# Edits to a nanobody against a DUF771 domain-containing protein

The starting design was a 119-residue nanobody that sat with all three CDRs against a largely helical surface of a DUF771 domain-containing protein.

Target sequence: MALVWGLEEFAKETGLEKSFARDCILNNPRFVDQLDITKGGFVVYADGKGKQWYIEPERMQEFVKENWIEIFRMKVKR

Starting nanobody: DVQLVESGGGLVQAGGSLRLSCAASGFTISNYLMYWGRQAPGKGREWVSGITGKIGATAYASSVKGRFTISRDNAKNTLYLQMNNLKPEDTALYYCARLGGKEPSDDYWGQGTQVTVSS

Predicted structure:
Amino acid sequence: MALVWGLEEFAKETGLEKSFARDCILNNPRFVDQLDITKGGFVVYADGKGKQWYIEPERMQEFVKENWIEIFRMKVKR
Amino acid sequence: DVQLVESGGGLVQAGGSLRLSCAASGFTISNYLMYWGRQAPGKGREWVSGITGKIGATAYASSVKGRFTISRDNAKNTLYLQMNNLKPEDTALYYCARLGGKEPSDDYWGQGTQVTVSS
């Protein structure tokens, strides 16, 4: 396992499609304040200008486990 | 071709157990988020349990937590749902799925297996 994940490693290790991981988790307004390192989180957000995603693998694994139900609720219609 | 085939459904008395299987072909299940859903008569689909790709983290809906266990056998490319202490409200068509994208229509779905729990 890499010491730091980019978006592609995050998606691959969790079995997520990449745009789902980006749009439904990383850029999800419900989660940004928890994840963004500038707000006390553990993710360096990419800016489209050269700054790349940097995600701490162990913290992201725990985040996904703790928040999976909320992440997934948008996926399955009732 | 991606294919998911559920089996193991049936009629069982309340308090009983069943184990559902989902045989996958056309892809390696440990590379994807896999999940079980269910649909009771006259109700929408409900997410039940999921297991993430290589890290293998699991999650459960509150209605089944402590009673159901998701697992997989990567050598057999098969997903399982062990259902214990079944209740009449667990009666539903159970289906397995592979996450495909943001919308339910992007996912790959099995045909489902019926579970009926009598009181």
């Amino acid at each position: 396992m890499a010491l730091v994940w980019g978006l592609e490693e995050f998606a691959k290790e969790t079995g997520l499609e990449k745009s789902f991981a980006r749009d439904c988790i990383l850029n999800n307004p419900r989660f940004v304040d928890q994840l963004d390192i500038t707000k006390g989180g553990f993710v360096v957000y990419a800016d489209g200008k050269g700054k790349q995603w940097y995600i701490e693998p162990e913290r992201m694994q725990e985040f996904v486990k703790e928040n999976w139900i909320e992440i997934f609720r948008m996926k399955v219609k009732r | 071709d991606v294919q998911l085939v559920e089996s193991g459904g049936g009629l069982v008395q309340a308090g009983g157990s069943l184990r559902l299987s989902c045989a996958a072909s056309g892809f390696t299940i440990s590379n994807y988020l896999m999940y079980w859903g269910r649909q009771a008569p006259g109700k929408g689909r409900e997410w039940v349990s999921g297991i993430t790709g290589k890290i293998g983290a699991t999650a459960y809906a509150s209605s089944v937590k402590g009673r159901f266990t998701i697992s997989r056998d990567n050598a057999k490319n098969t997903l399982y749902l062990q259902m214990n202490n079944l209740k009449p409200e667990d009666t539903a068509l159970y289906y397995c799925a592979r996450l495909g994208g943001k919308e339910p229509s992007d996912d790959y779905w099995g045909q489902g297996t019926q579970v009926t729990v009598s009181s």

Numbering is sequential along each chain, not an antibody scheme. Binder Leu33, Tyr35, Trp47 and Leu99 covered a hydrophobic patch around target Leu16, Phe20, Trp68 and Phe72. The CDR2 backbone hydrogen-bonded to target Glu13 and Thr14, while CDR3 formed salt bridges with target Asp23 and Lys75.

All structures and binding changes here were computed, and none was checked by measurement. Each design was built on, and compared with, the best one so far, called the reference.

## Ala57 to Val

With Ala57 to Val, the binder was predicted to bind more tightly, and this design became the reference. Both side chains rested against target Lys65 from CDR2. Valine's extra methyl groups probably covered more of that lysine's hydrocarbon stem.

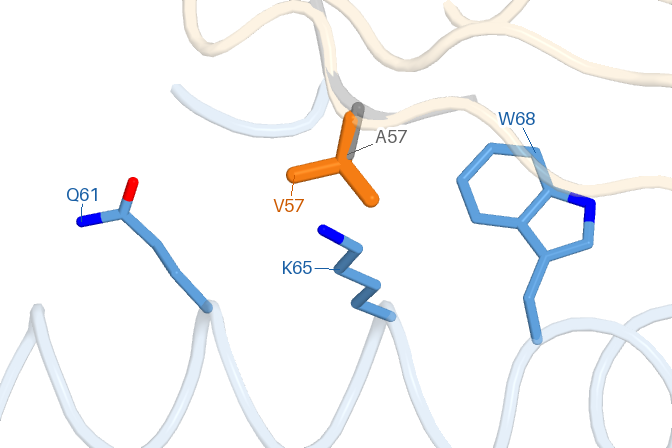
Ala57 to Val, with the old side chain gray, the new one orange, and target Gln61, Lys65 and Trp68 blue. Here and below, any dashes link polar atoms that lie close in one sampled model; only those that persist from model to model count as bonds in the text.

## Gly101 to Leu

Gly101 to Leu was flagged for a large predicted affinity loss and dropped. The backbone of this CDR3 glycine had hydrogen-bonded to target Lys75. The variant could not be placed reliably, so crowding or loop strain is only a plausible explanation.

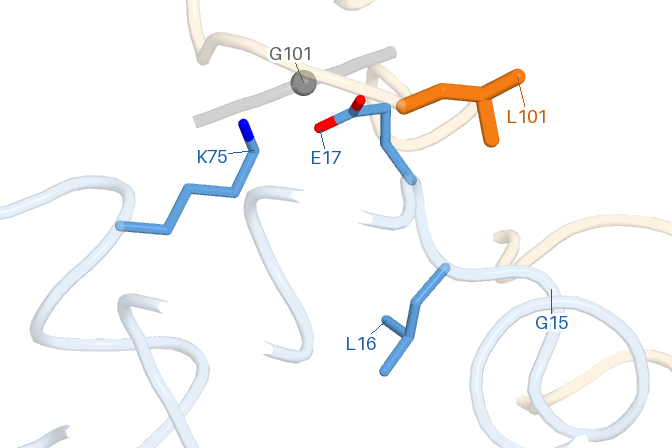
Gly101 to Leu, overlaid on the earlier pose near target Glu17 and Lys75.

## Glu103 to Ser and Asp107 to Ser

For predicted binding, Glu103 to Ser with Asp107 to Ser was very harmful. Both CDR3 residues had engaged target Lys75, Glu103 through its backbone and Asp107 through a salt bridge. No dependable pose emerged. Losing negative charge near the lysine may have mattered, but neither edit was tested alone.

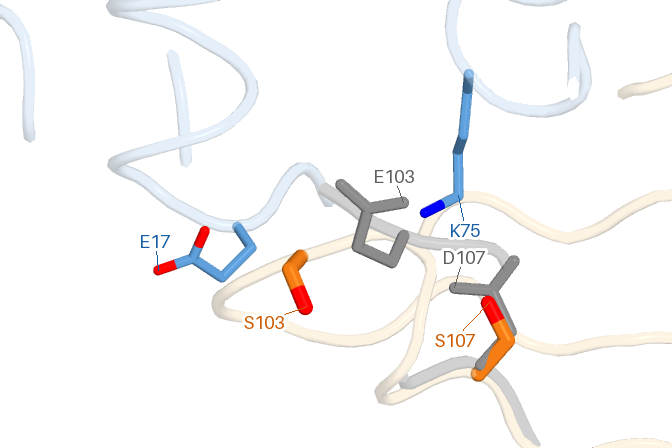
Glu103 to Ser and Asp107 to Ser, overlaid on the earlier pose beside target Glu17 and Lys75.

## Leu99 to Phe

The Leu99 to Phe design was computed to bind more strongly than the reference and replaced it. In the reference, this CDR3 leucine had touched target Leu16 and Lys75. Phenylalanine kept both and also reached target Phe20 and Phe72, suggesting that its ring suited this aromatic patch.

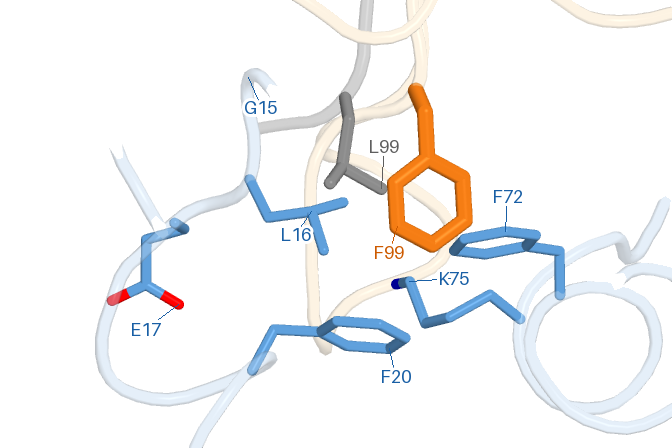
Leu99 to Phe among target Leu16, Phe20, Phe72 and Lys75.

## Phe99 to Trp

Once Phe99 to Trp was made, modelled binding became far looser, so phenylalanine stayed. Tryptophan met the same four target residues, leaving the loss largely unexplained. The larger ring may have shifted the binder, since its Lys54 now lay near the similarly charged target Lys12.

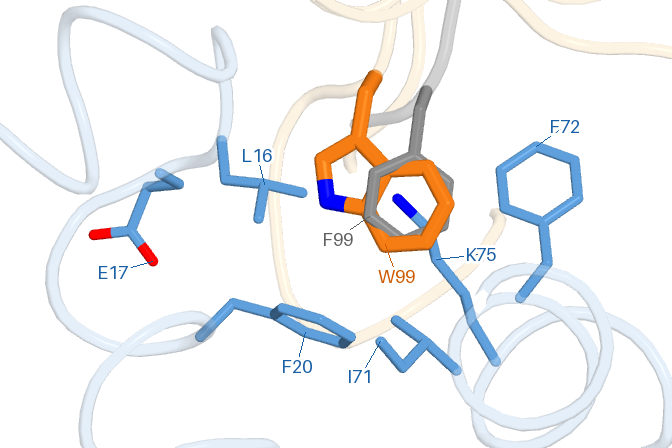
Phe99 to Trp among target Leu16, Phe20, Phe72 and Lys75.

## Thr52 to Ile

Thr52 to Ile came back with a steep predicted drop in affinity. Either CDR2 side chain lay against target Thr14 and Trp68, but in the variant binder Leu33 lost target Leu16, and binder Lys54 again approached target Lys12. Replacing a hydroxyl with an ethyl group perhaps overfilled a snug site.

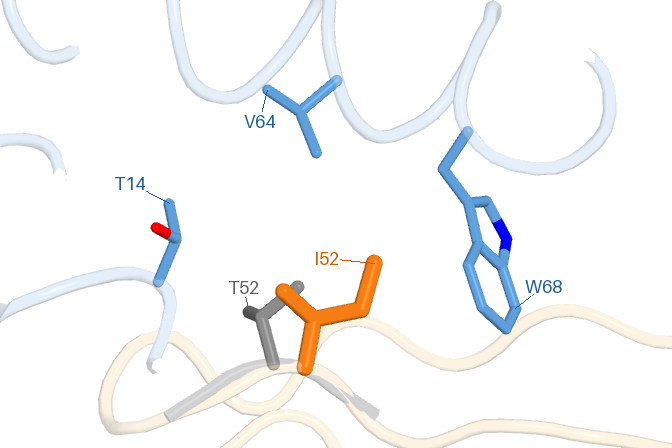
Thr52 to Ile beside target Thr14, Val64 and Trp68.

## Leu33 to Phe

Leu33 to Phe was harmful to computed binding and was not kept. This CDR1 position retained its backbone hydrogen bond to target Gly15 and its contacts with target Leu16, Trp68 and Phe72. The ring found no new partners, and its bulk may have made the fit less comfortable.

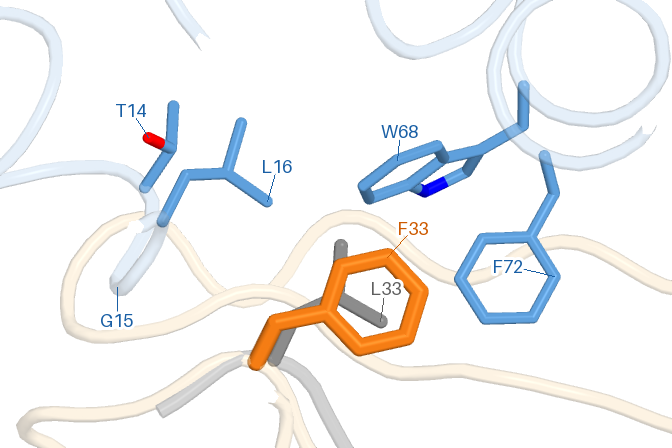
Leu33 to Phe against target Gly15, Leu16, Trp68 and Phe72.

## Gly50 to Glu and Asp107 to Ser

The design combining Gly50 to Glu with Asp107 to Ser was predicted to bind far more weakly than the reference. Gly50 in CDR2 had only grazed target Trp68, and Asp107 by then only brushed target Lys75. The variant had no trustworthy pose. Burying a carboxylate beside tryptophan could be costly, though the two edits' effects were not separated.

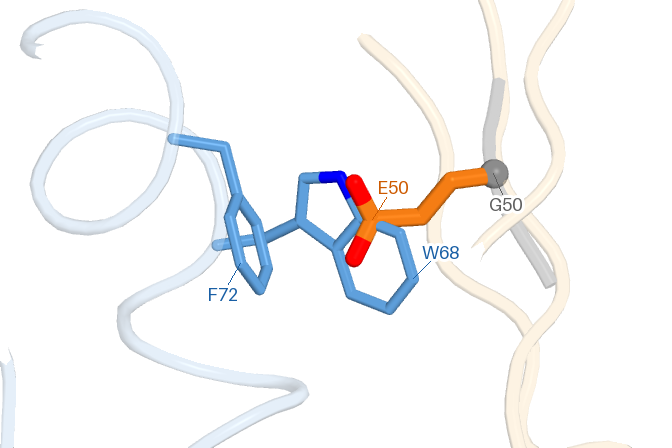
Gly50 to Glu, superimposed on the earlier pose near target Trp68 and Phe72.

## Leu33 to Val and Gly50 to Thr

With Leu33 to Val and Gly50 to Thr in place, the binder was expected to bind more tightly, and both edits entered the reference. Val33 kept the backbone bond to target Gly15 and contact with target Leu16 and Trp68. It gave up target Phe72, which binder Tyr35 and Trp47 picked up. Thr50 leaned on target Trp68 and hydrogen-bonded to it. This comparison alone could not credit either edit.

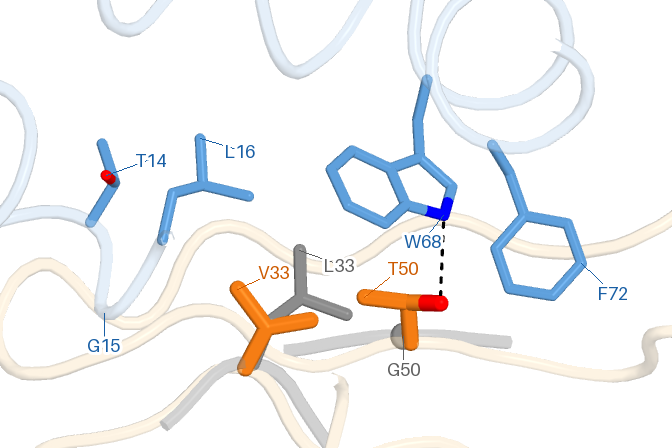
Leu33 to Val and Gly50 to Thr near target Gly15, Leu16, Trp68 and Phe72.

## Gly53 to His

The prediction for Gly53 to His pointed to a large affinity loss. This CDR2 glycine had made a backbone hydrogen bond with target Thr14, and the variant found no convincing placement. Such a close approach between backbones probably left no room for a ring.

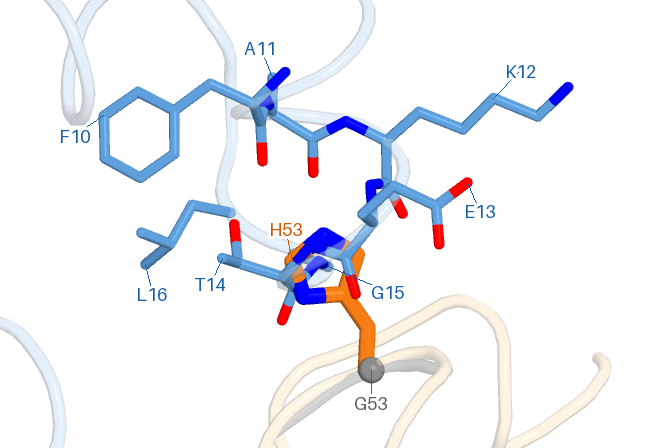
Gly53 to His, overlaid on the earlier pose beside target Glu13, Thr14 and Gly15.

## Tyr32 to His and Gly100 to Ser

For modelled binding, Tyr32 to His with Gly100 to Ser made little difference, and the reference stayed. Binder position 32 remained peripheral, skimming target Gly15. In CDR3, Ser100 took over the backbone bond to target Lys75 from Gly101, which bonded to target Glu17 instead. The loop seemed to trade contacts without net benefit.

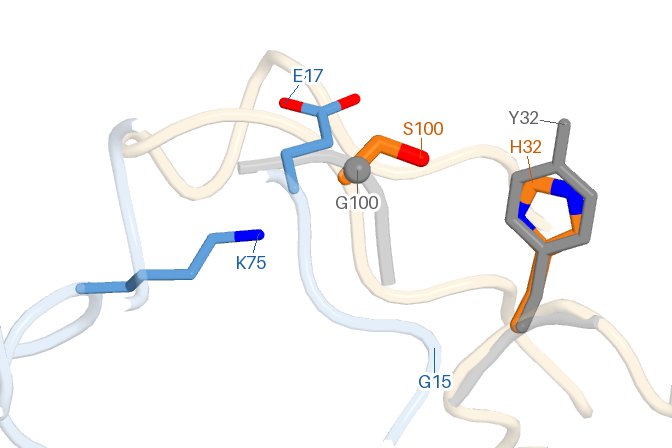
Tyr32 to His and Gly100 to Ser near target Gly15, Glu17 and Lys75.

## Thr50 to Gly

The Thr50 to Gly design was predicted to bind more strongly and became the reference. It surrendered the hydrogen bond and most contact with target Trp68. Binder Val33 lost its bond to target Gly15 but reached target Phe72, while binder Tyr35 and Trp47 met target Met74. Removing the side chain may have let the hydrophobic surfaces settle together.

This reversal also isolated Leu33 to Val, indicating that valine had supplied the pair's earlier gain.

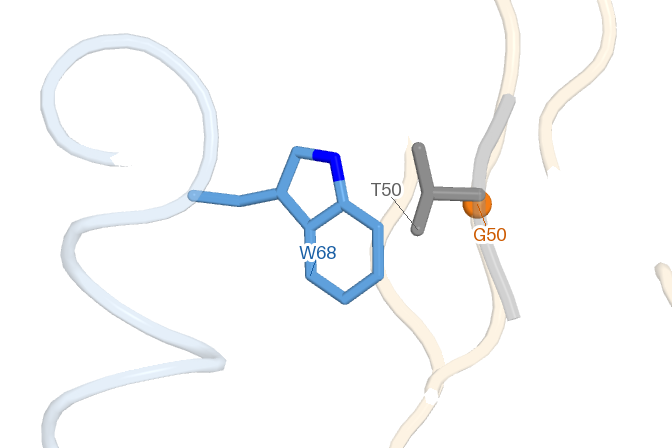
Thr50 to Gly beside target Trp68.

## Phe99 to Arg and Lys102 to Phe

After Phe99 to Arg and Lys102 to Phe, computed binding was far looser. Arg99 touched target Phe72 and bonded to its backbone, but abandoned target Leu16, Phe20 and Met74. Binder Phe102 stayed against target Ser19, Phe20 and Cys24 without lysine's salt bridge to target Asp23. Lost hydrophobic packing and lost charge pairing could both have contributed.

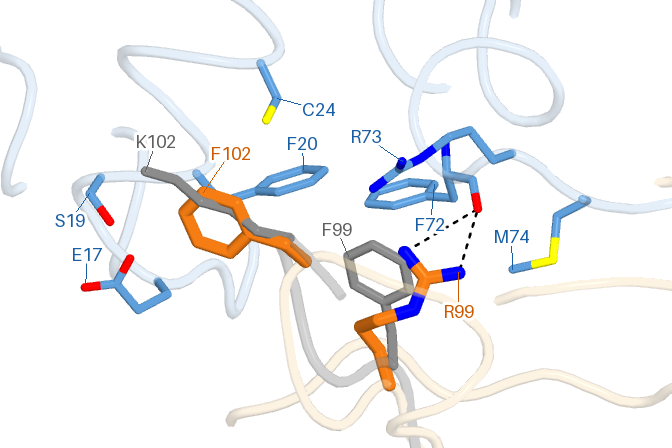
Phe99 to Arg and Lys102 to Phe among target Ser19, Phe20, Cys24, Phe72 and Met74.

## Gly53 to Asn

Gly53 to Asn was flagged for a severe loss of predicted affinity. Asparagine touched target Glu13, Thr14 and Gly15, but the backbone bond to Thr14 disappeared, as did those from binder Lys54 and Ile55 to target Glu13. Together with the histidine result, this suggested that a side chain here pries the backbones apart.

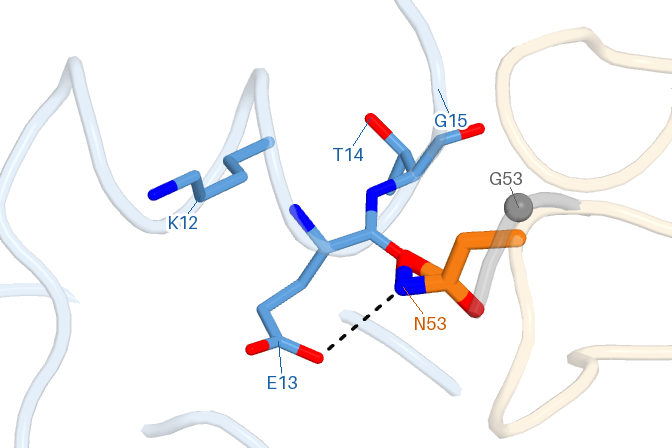
Gly53 to Asn against target Glu13, Thr14 and Gly15.

## Asn31 to Leu and Tyr35 to Val

Asn31 to Leu with Tyr35 to Val was very damaging to modelled binding. CDR1 position 31 hardly reached target Gly15 in either form. Tyr35 had rested on target Met74, whereas valine merely grazed target Trp68, and binder Trp47 lost its backbone bond to target Lys75. The missing ring is a plausible cause, but it was not tested separately.

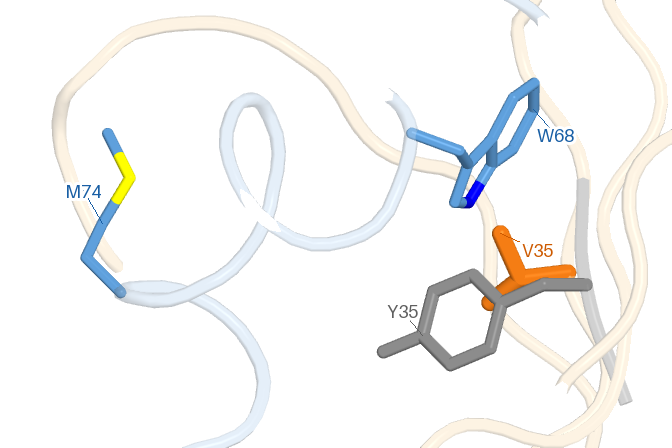
Tyr35 to Val near target Trp68 and Met74.

## Val33 to Trp

The Val33 to Trp design was computed to bind far more weakly than the reference. Valine had nestled among target Leu16, Trp68 and Phe72, while tryptophan yielded no reliable pose. Valine's advantage over leucine, and leucine's over phenylalanine, also suggested limited space.

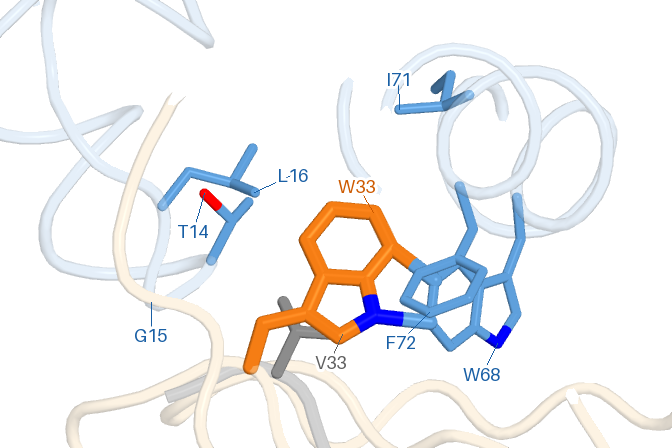
Val33 to Trp among target Leu16, Trp68 and Phe72.

## Val57 to Ser

With Val57 to Ser, the binder was predicted to hold the target more loosely. Serine exchanged packing against target Gln61 and Lys65 for a hydrogen bond to Gln61, and binder Thr58 lost its backbone bond to target Lys65. As with alanine, too little nonpolar surface was a likely drawback.

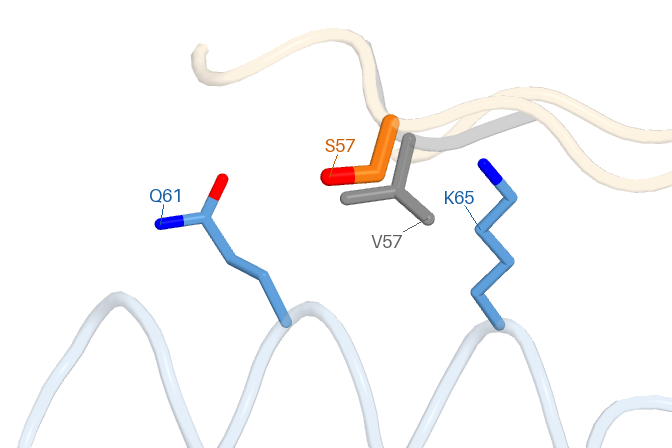
Val57 to Ser beside target Gln61 and Lys65.

## Gly50 to Arg

Gly50 to Arg drew a prediction of much lower affinity. Glycine had made only glancing contact with target Trp68, and the variant could not be positioned with confidence. Since even threonine did worse than glycine, a long, charged side chain probably could not fit.

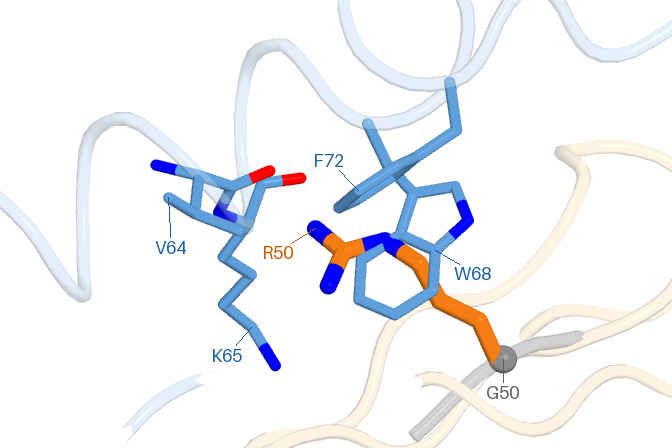
Gly50 to Arg, superimposed on the earlier pose near target Lys65, Trp68 and Phe72.

## Tyr32 to Asp

For predicted binding, Tyr32 to Asp was harmful, and the reference stood. Both residues only skimmed target Gly15, but binder Val33 lost target Leu16 and binder Thr52 lost target Thr14. New CDR3 contacts with target Arg73 apparently did not compensate. Tyrosine may have helped shape CDR1 in a way that histidine could mimic and aspartate could not.

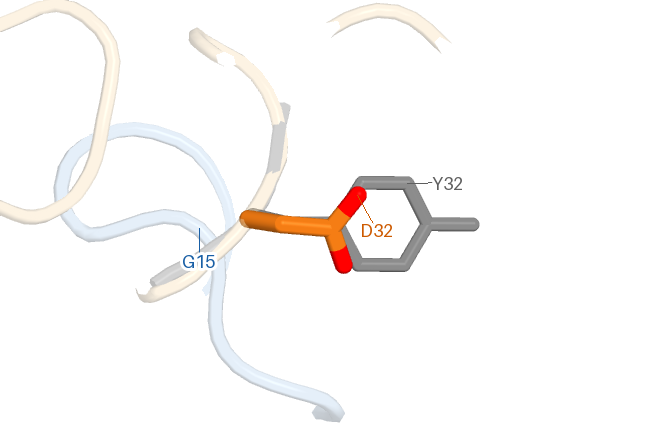
Tyr32 to Asp near target Gly15.

## The best design and what the target wants

The best design came from the Thr50 to Gly step and was predicted to bind far better than the start, with a confidently modelled interface. Its net edits were Leu33 to Val, Ala57 to Val and Leu99 to Phe.

Final nanobody: DVQLVESGGGLVQAGGSLRLSCAASGFTISNYVMYWGRQAPGKGREWVSGITGKIGVTAYASSVKGRFTISRDNAKNTLYLQMNNLKPEDTALYYCARFGGKEPSDDYWGQGTQVTVSS

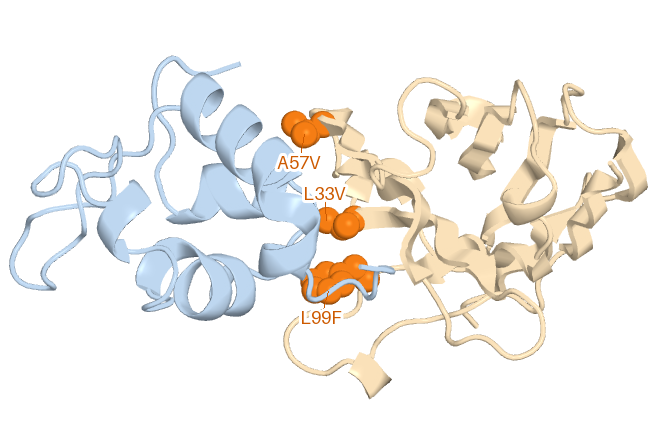
The final complex, with the target pale blue, the binder pale orange, and side chains that differ from the start as orange spheres.

The predictions favored carefully sized hydrophobic side chains. On the patch formed by target Leu16, Phe20, Trp68, Phe72 and Met74, that meant a compact valine at binder position 33 and phenylalanine at 99, with tryptophan disfavored at both. Binder Tyr35 and Trp47 extended this surface, and Val57 suited target Gln61 and Lys65 better than alanine or serine did.

They also favored a close-fitting CDR2, with glycine at 50 and 53, threonine at 52, and intact backbone bonds to target Glu13 and Thr14. Salt bridges from binder Lys102 to target Asp23 and from binder Glu46 to target Lys77 completed the interface, though neither was tested alone.

The predictions argued against adding bulk at binder positions 50, 52, 53 or 101, putting charge into the hydrophobic patch, placing aspartate at 32, or removing the acids at 103 and 107 together. A new hydrogen bond, as with Thr50 or Ser57, was not enough to make a design better.